Mutating a minibinder against a Coprobacillaceae DNA-binding protein

The target is a sigma factor-like helix-turn-helix DNA-binding protein from Coprobacillaceae.

Target sequence: MDIYRQIVNMGIDQLIDTSSLIQNIKKREMISYMEQCLLHLTQKQKTRIYKYYYQGKTKVSIAKEENVSEGAIRKSLSQSIYQLRKMMYVYLR

Starting minibinder: MKNQLLFLAFMLEIILGPFAEEKLDAFHDAVASGANVSEEEIIDALEAIADEYFEELIKSSENGERFKKIREFFREAFRELREELKKEQ

Structure prediction before any mutation:
Amino acid sequence: MDIYRQIVNMGIDQLIDTSSLIQNIKKREMISYMEQCLLHLTQKQKTRIYKYYYQGKTKVSIAKEENVSEGAIRKSLSQSIYQLRKMMYVYLR
Amino acid sequence: MKNQLLFLAFMLEIILGPFAEEKLDAFHDAVASGANVSEEEIIDALEAIADEYFEELIKSSENGERFKKIREFFREAFRELREELKKEQ
């Protein structure tokens, strides 16, 4: 089971009231595209995004859990966001 | 509600990051450090960031109309979350 896919989907479910789902079809389109972009990241990148952005852990805490430097986590997250931004700009342009 | 706000902040980081990186990083660090911030204060902060930096993105973009539609997405999302917050009062 891909727990990260479930967590990404749960975030979308909480953003969009089920009673307004049909009214927000275009909103779901952008979110769905972002989810597809996330699938292009490495598993390590997705895990770090999940820990930082969805679990709300600090970069220092993630670094301790993975036995790496905080700088390595910061660089990894920055690279992930840069990759996601490039892919999203195909959609946004 | 907090997960919804974190997801919106993540989306803002991707879209507005070139313009608002410092403020968005500070937001994530504050939430991660357990800062005592209410959900309304979080909505206010994210909305202020969006209001400040979407205009700059729209002006600097060749396809500003698409970014105006994305700005409306966030405006609607914040409005819906504020309404949900009021129902819990």

Every structure here, and every gain, loss or tie in affinity, is computed rather than measured.

Step 1. Problem: What does L to F at position 6, in the binder's first helix, do to the starting design?
Solution: Predicted affinity is about unchanged. L6 only grazes the target's Y53 and Y54, whereas the larger F6 rests against both, and binder Q4 picks up target L21. The added contact brings no clear advantage, so the starting design remains the baseline.

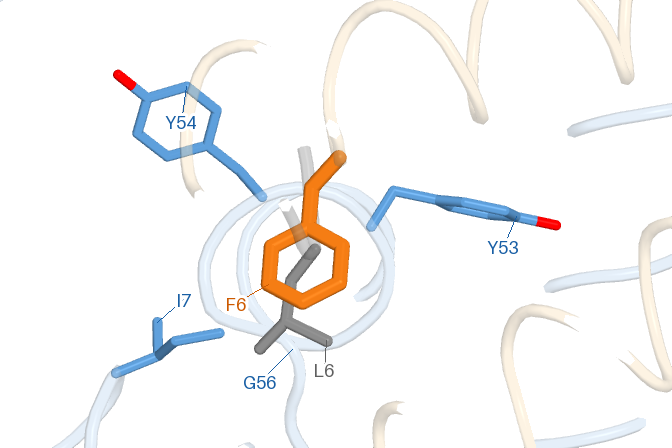
L to F at position 6 near target Y53, Y54 and G56, with the old side chain gray, the new one orange and target residues blue. These views use one predicted model apiece and draw its polar contacts as dashes; only those that persist from model to model count as bonds in the text.

Step 2. Problem: How do three mutations in helix 1 fare together: L to F at position 6, F to Y at position 7 and E to R at position 13?
Solution: The set is predicted to improve binding and becomes the baseline. F6 now lies against target G56, where the lack of a side chain may leave room for a ring. Y7 keeps the target's L15 and M34 and trades I12 for G11 and I31. R13 retains target I81 but loses Y53 and the backbone hydrogen bond to R85, which now bonds to binder I15. No single mutation can take the credit.

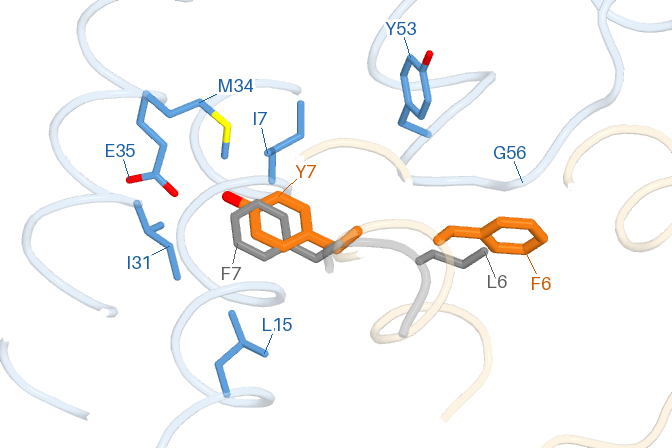
F to Y at position 7 and L to F at position 6, with target L15, I31, M34, E35, Y53 and G56.

Step 3. Problem: What follows from A to V at position 9, also in helix 1?
Solution: This mutation is expected to enhance affinity, and it is carried forward. A9 has no stable partner, while V9 just reaches target Y53. Binder Y7 also gains a hydrogen bond to target E35. The direct contact is light, so part of the benefit may come from better seating of the helix.

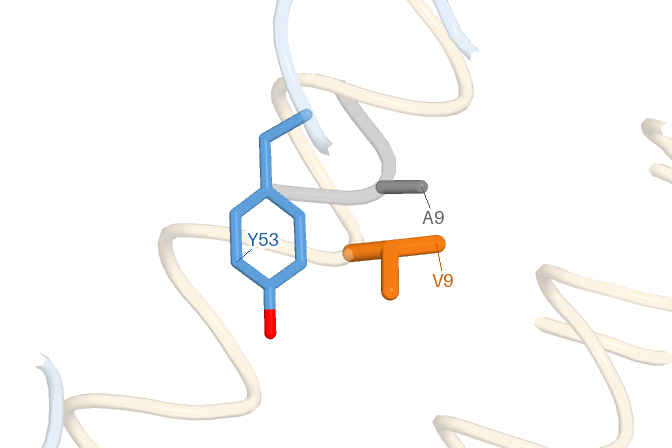
A to V at position 9 beside target Y53.

Step 4. Problem: What happens with D to E at position 29, in helix 2, plus F to E at position 73, in helix 4?
Solution: The pair is predicted to impair binding, so the baseline stands. E29 preserves the hydrogen bond to target Y52 and extends to T58. F73 lies against the target's K27 and M30, but E73 only brushes R28 and M30. Replacing a hydrophobic ring with a charge is the likelier cause, though neither mutation is tested alone.

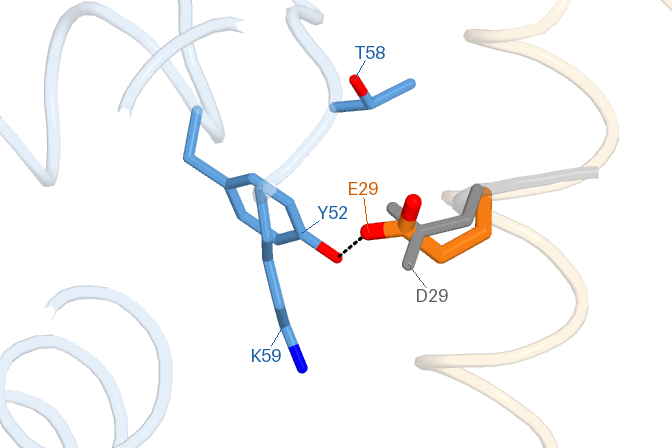
D to E at position 29 with target Y52, T58 and K59.

Step 5. Problem: What if D to E at position 29 is paired with M to L at position 11, in helix 1?
Solution: An improvement in binding is predicted, and both mutations join the baseline. E29, one carbon longer than aspartate, keeps the hydrogen bond to target Y52, leans on Y52, T58 and K59, and bonds to the K59 backbone. M11 contacts the target's M30, I31 and M34, whereas L11 only skims M34. Binder E76 also forms a salt bridge with target K27. The contacts suggest that glutamate's reach helps, but its share is not isolated.

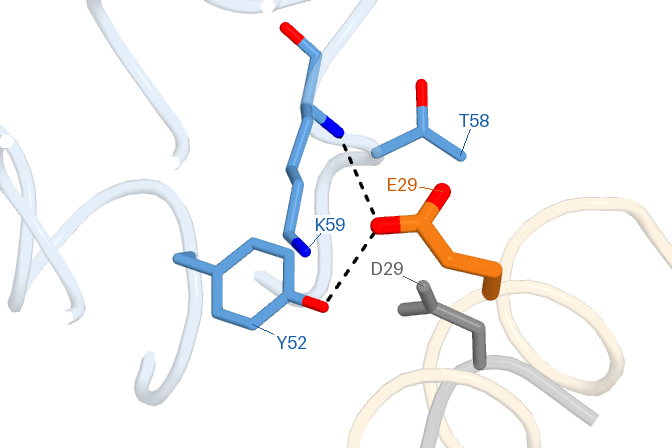
D to E at position 29, shown against target Y52, T58 and K59.

Step 6. Problem: How does F to V at position 6 compare with the baseline?
Solution: It is expected to reduce affinity sharply and is discarded. The variant has no reliable modelled placement on the target. In the baseline, F6 covers target Y53 and G56. Leucine and phenylalanine perform alike in step 1, so valine may simply be too short, or its branching near the backbone may strain the helix.

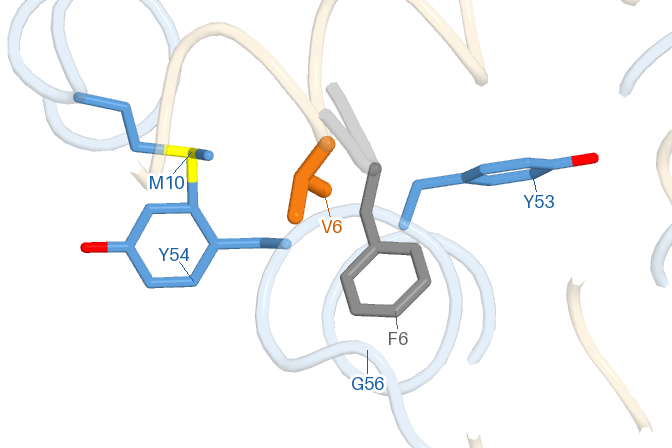
F to V at position 6, overlaid on the earlier pose, with target Y53, Y54 and G56.

Step 7. Problem: What is the effect of L to A at position 11, A to L at position 32 and F to T at position 67, spread over helices 1, 2 and 4?
Solution: Predicted binding is severely impaired, and none is kept. The complex is too uncertain to show new contacts. Beforehand, L11 grazes target M34, A32 lightly meets target G56, K57 and T58, and F67 rests on target L92. Lost hydrophobic bulk at positions 11 and 67, or crowding at 32, could each be responsible.

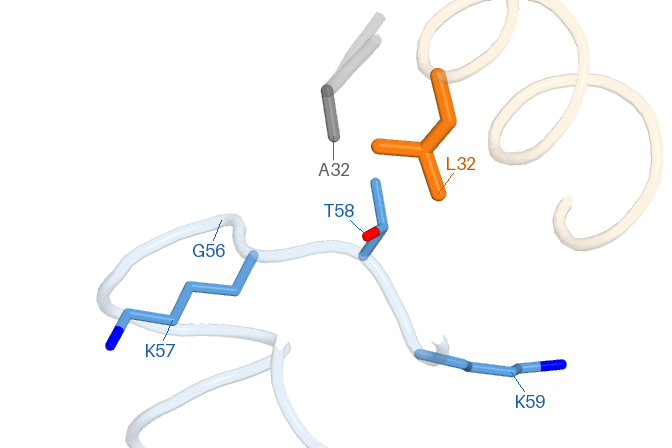
A to L at position 32, overlaid on the earlier pose, with target G56, K57, T58 and K59.

Step 8. Problem: What does E to L at position 21, in helix 2, do?
Solution: A large reduction in affinity is expected, leaving the baseline in place. E21 hydrogen-bonds to target S78, which leucine's hydrocarbon side chain cannot do, and no dependable binding arrangement emerges for the variant. This small polar contact may help to position helix 2.

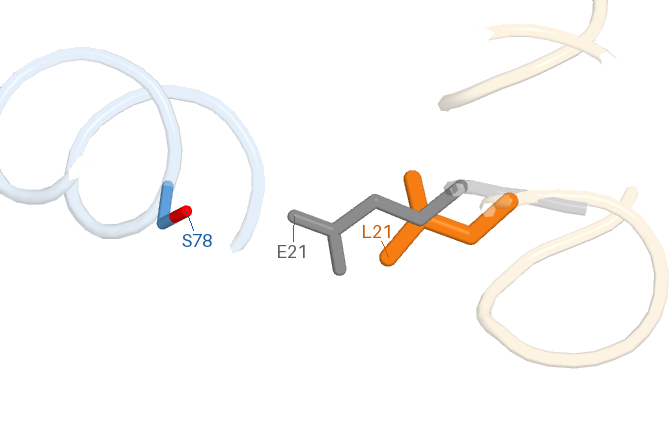
E to L at position 21 near target S78.

Step 9. Problem: How does the binder respond to E to V at position 29 with R to Y at position 66, in helix 4?
Solution: These mutations are predicted to impair binding greatly and are dropped. The variant's position on the target is unresolved. Valine cannot reproduce the hydrogen bonds from E29 to target Y52 and the K59 backbone. Tyrosine probably cannot mimic the flexible R66, which bonds to the backbone of target Y91 and R93. Either loss could matter.

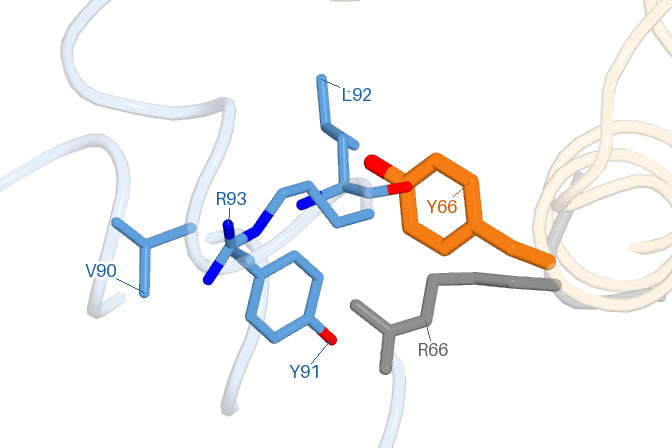
R to Y at position 66, overlaid on the earlier pose, with target V90, Y91, L92 and R93.

Step 10. Problem: What comes of L to I at position 8, in helix 1, together with R to E at position 66?
Solution: Expected affinity is much reduced, and the baseline holds. The binder shifts: position 8 moves from a faint contact with target L15 to one with K27, and position 66 leaves the target's tail for S19. The bond from the binder's I15 backbone to target R85 also disappears. Glutamate cannot donate hydrogen bonds to backbone carbonyls as arginine does, which may release the tail, although I8 could contribute.

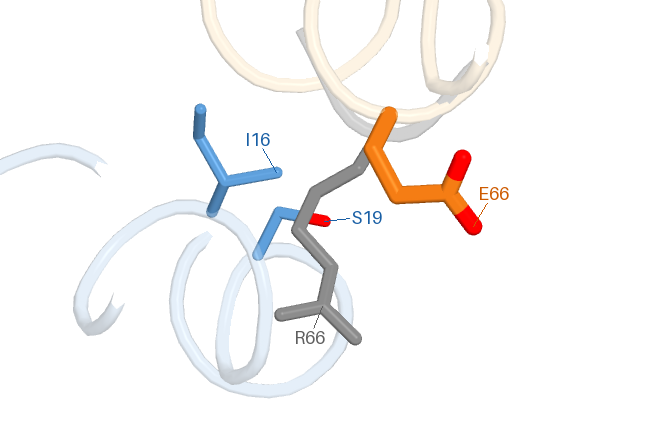
R to E at position 66, with the old binder overlaid on the new pose, near target I16 and S19.

Step 11. Problem: What results from L to F at position 11 and R to H at position 13?
Solution: The pair is predicted to impair binding markedly and is set aside. F11 contacts target I31 and M34 more fully than L11 does. H13 exchanges target I81 for Y53 and takes over the backbone bond to R85 from binder I15. The salt bridge between binder E76 and target K27 is lost. With gains offsetting losses, the contacts do not explain so large a drop.

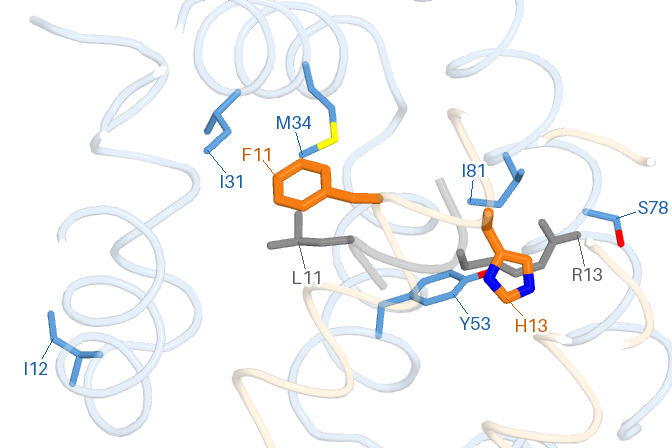
R to H at position 13 and L to F at position 11, with target I31, M34, Y53 and I81.

Step 12. Problem: What is the effect of I to V at position 14, in helix 1?
Solution: Valine is expected to enhance affinity, giving a new baseline. I14 lies against the target's M34, I81, L84 and R85, while V14 keeps only M34 and the backbone bond to R85. The binder shifts, bringing its Q4 to target I22 and its Y7 to target I22 and K26, while its F73 and E76 let go of target K27. Removing a methyl group may allow a better overall fit despite less local contact.

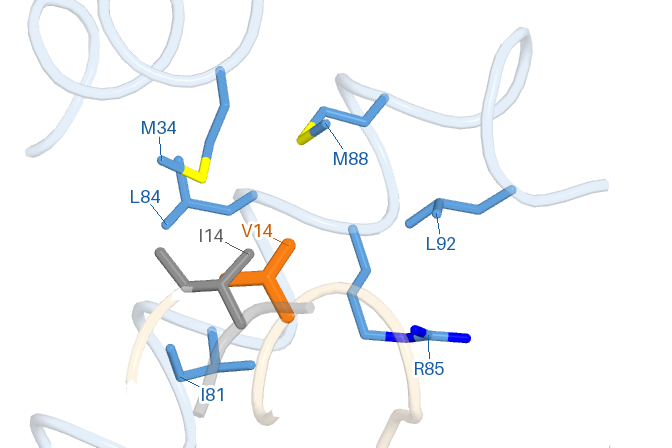
I to V at position 14 among target M34, I81, L84 and R85.

Step 13. Problem: How does E to R at position 21 fare?
Solution: It is predicted to impair binding strongly, so E21 stays. R21 loses the hydrogen bond to target S78 and finds no lasting partner, and binder Y7 loses target K26, E35 and Y54. Taken with step 8, this suggests that the site prefers a hydrogen-bond acceptor, which neither leucine nor arginine supplies.

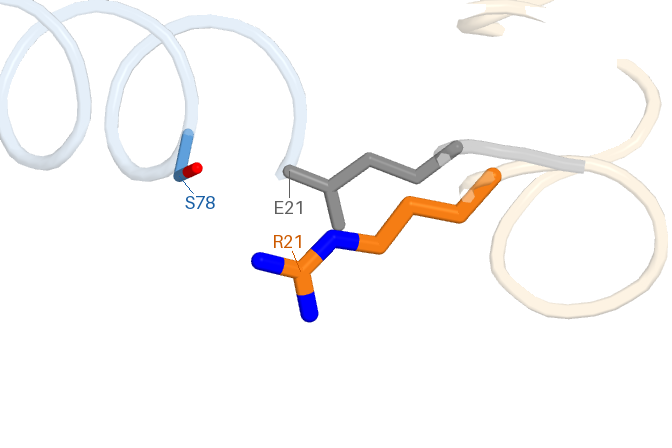
E to R at position 21 near target S78.

Step 14. Problem: What happens with Y to F at position 7?
Solution: Affinity is expected to be reduced, and tyrosine is retained. Y7 hydrogen-bonds to target E35 and nestles against I22, I25, K26 and Y54. F7 contacts target I31 instead, and binder F10 loses target L38 and Y54. Since the side chains differ only by a hydroxyl, that group probably holds the ring in place.

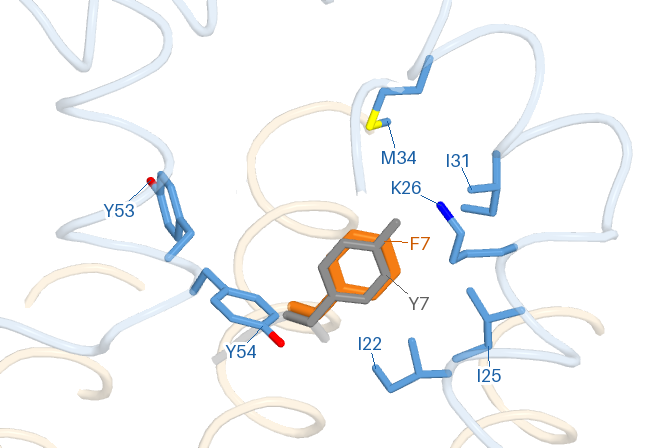
Y to F at position 7 with target I22, I25, K26, I31 and Y54.

Step 15. Problem: What does H to V at position 28, in helix 2, do?
Solution: The prediction is a major impairment of binding, and the baseline is unchanged. H28 sits against target Y52 and Y53 and hydrogen-bonds to the backbone of Y52 and K57. Valine has neither its reach nor its polar atoms, which may be why the variant finds no convincing placement.

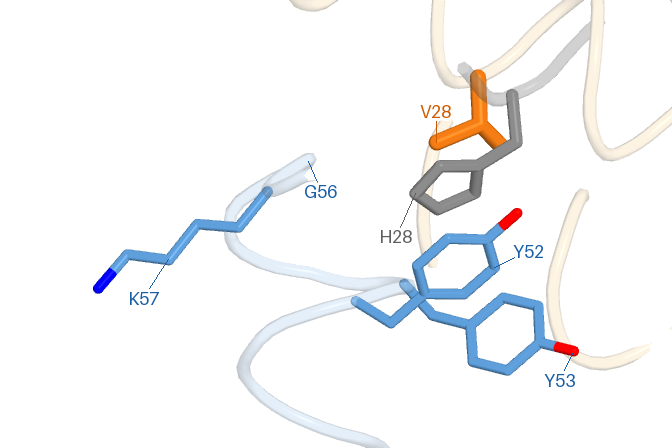
H to V at position 28 with target Y52, Y53, G56 and K57.

Step 16. Problem: What is the combined effect of F to L at position 6, H to R at position 28 and R to A at position 66?
Solution: The combination is expected to reduce affinity substantially and is not adopted. R28 preserves histidine's backbone bonds and adds target G56. L6 gives up G56 and only grazes target Y53 and Y54. A66 loses the bonds to the target's V90 and Y91 backbone, merely brushing L92, and binder Y7 loses target E35. The losses point toward positions 6 and 66 without clearing R28.

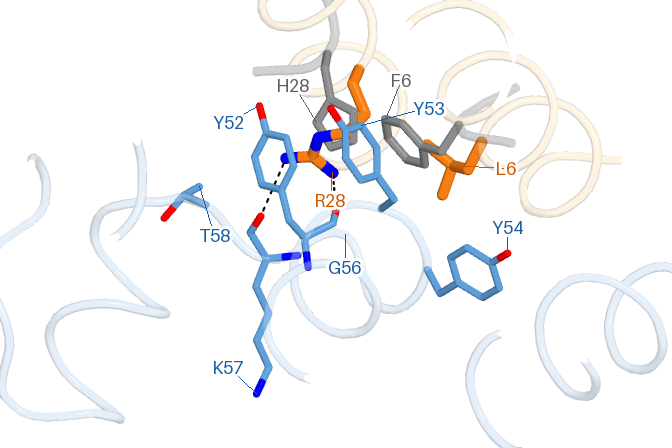
H to R at position 28 and F to L at position 6, with target Y52, Y53, Y54, G56 and K57.

Step 17. Problem: How does F to H at position 6 compare with the baseline?
Solution: Histidine is predicted to impair binding severely, and F6 remains. F6 rests on target G56, whereas the variant yields no trustworthy complex. Histidine is aromatic but smaller and more polar, so together with steps 1 and 6 this suggests a need for hydrophobic bulk.

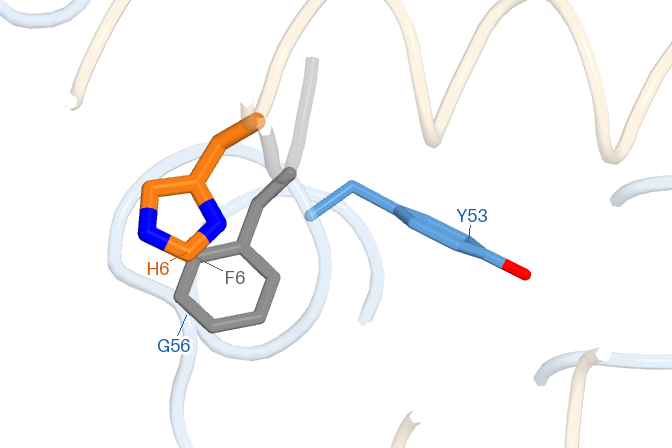
F to H at position 6, overlaid on the earlier pose, with target Y53 and G56.

The best design is the baseline from step 12, carrying F6, Y7, V9, L11, R13, V14 and E29. It has a confidently modelled interface and is predicted to bind far better than the starting design.

Final sequence: MKNQLFYLVFLLRVILGPFAEEKLDAFHEAVASGANVSEEEIIDALEAIADEYFEELIKSSENGERFKKIREFFREAFRELREELKKEQ

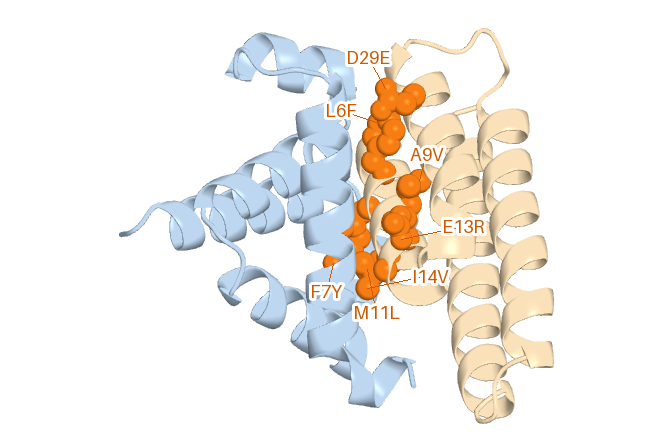
The whole final complex, with the target pale blue, the binder pale orange and side chains that differ from the start as orange spheres.

For this target, the predictions favor a largely hydrophobic first helix. Binder F10, never mutated here, sits at its center among target M34, L38, I49, Y53, Y54, I81 and L84. Around it, they favor a large nonpolar side chain at position 6, tyrosine at 7 to reach target E35, and valine at 9 and 14. The backbone of binder V14 and I15 holds target R85. L11 and R13 are favored only as parts of combinations.

On helix 2, the predictions favor polar anchors: glutamate at 21 for target S78, histidine at 28 for the backbone of target Y52 and K57, and glutamate at 29 for target Y52 and K59. On helix 4, they favor keeping R66 for the backbone of the target's tail, along with F67 and F73 for packing, although this evidence comes only from combined mutations.

The changes to avoid, by these predictions, are valine or histidine at position 6, loss of the hydroxyl at 7, leucine or arginine at 21, and valine at 28. Extra local contact alone is a poor guide, since a smaller side chain can improve the modelled fit of the whole binder.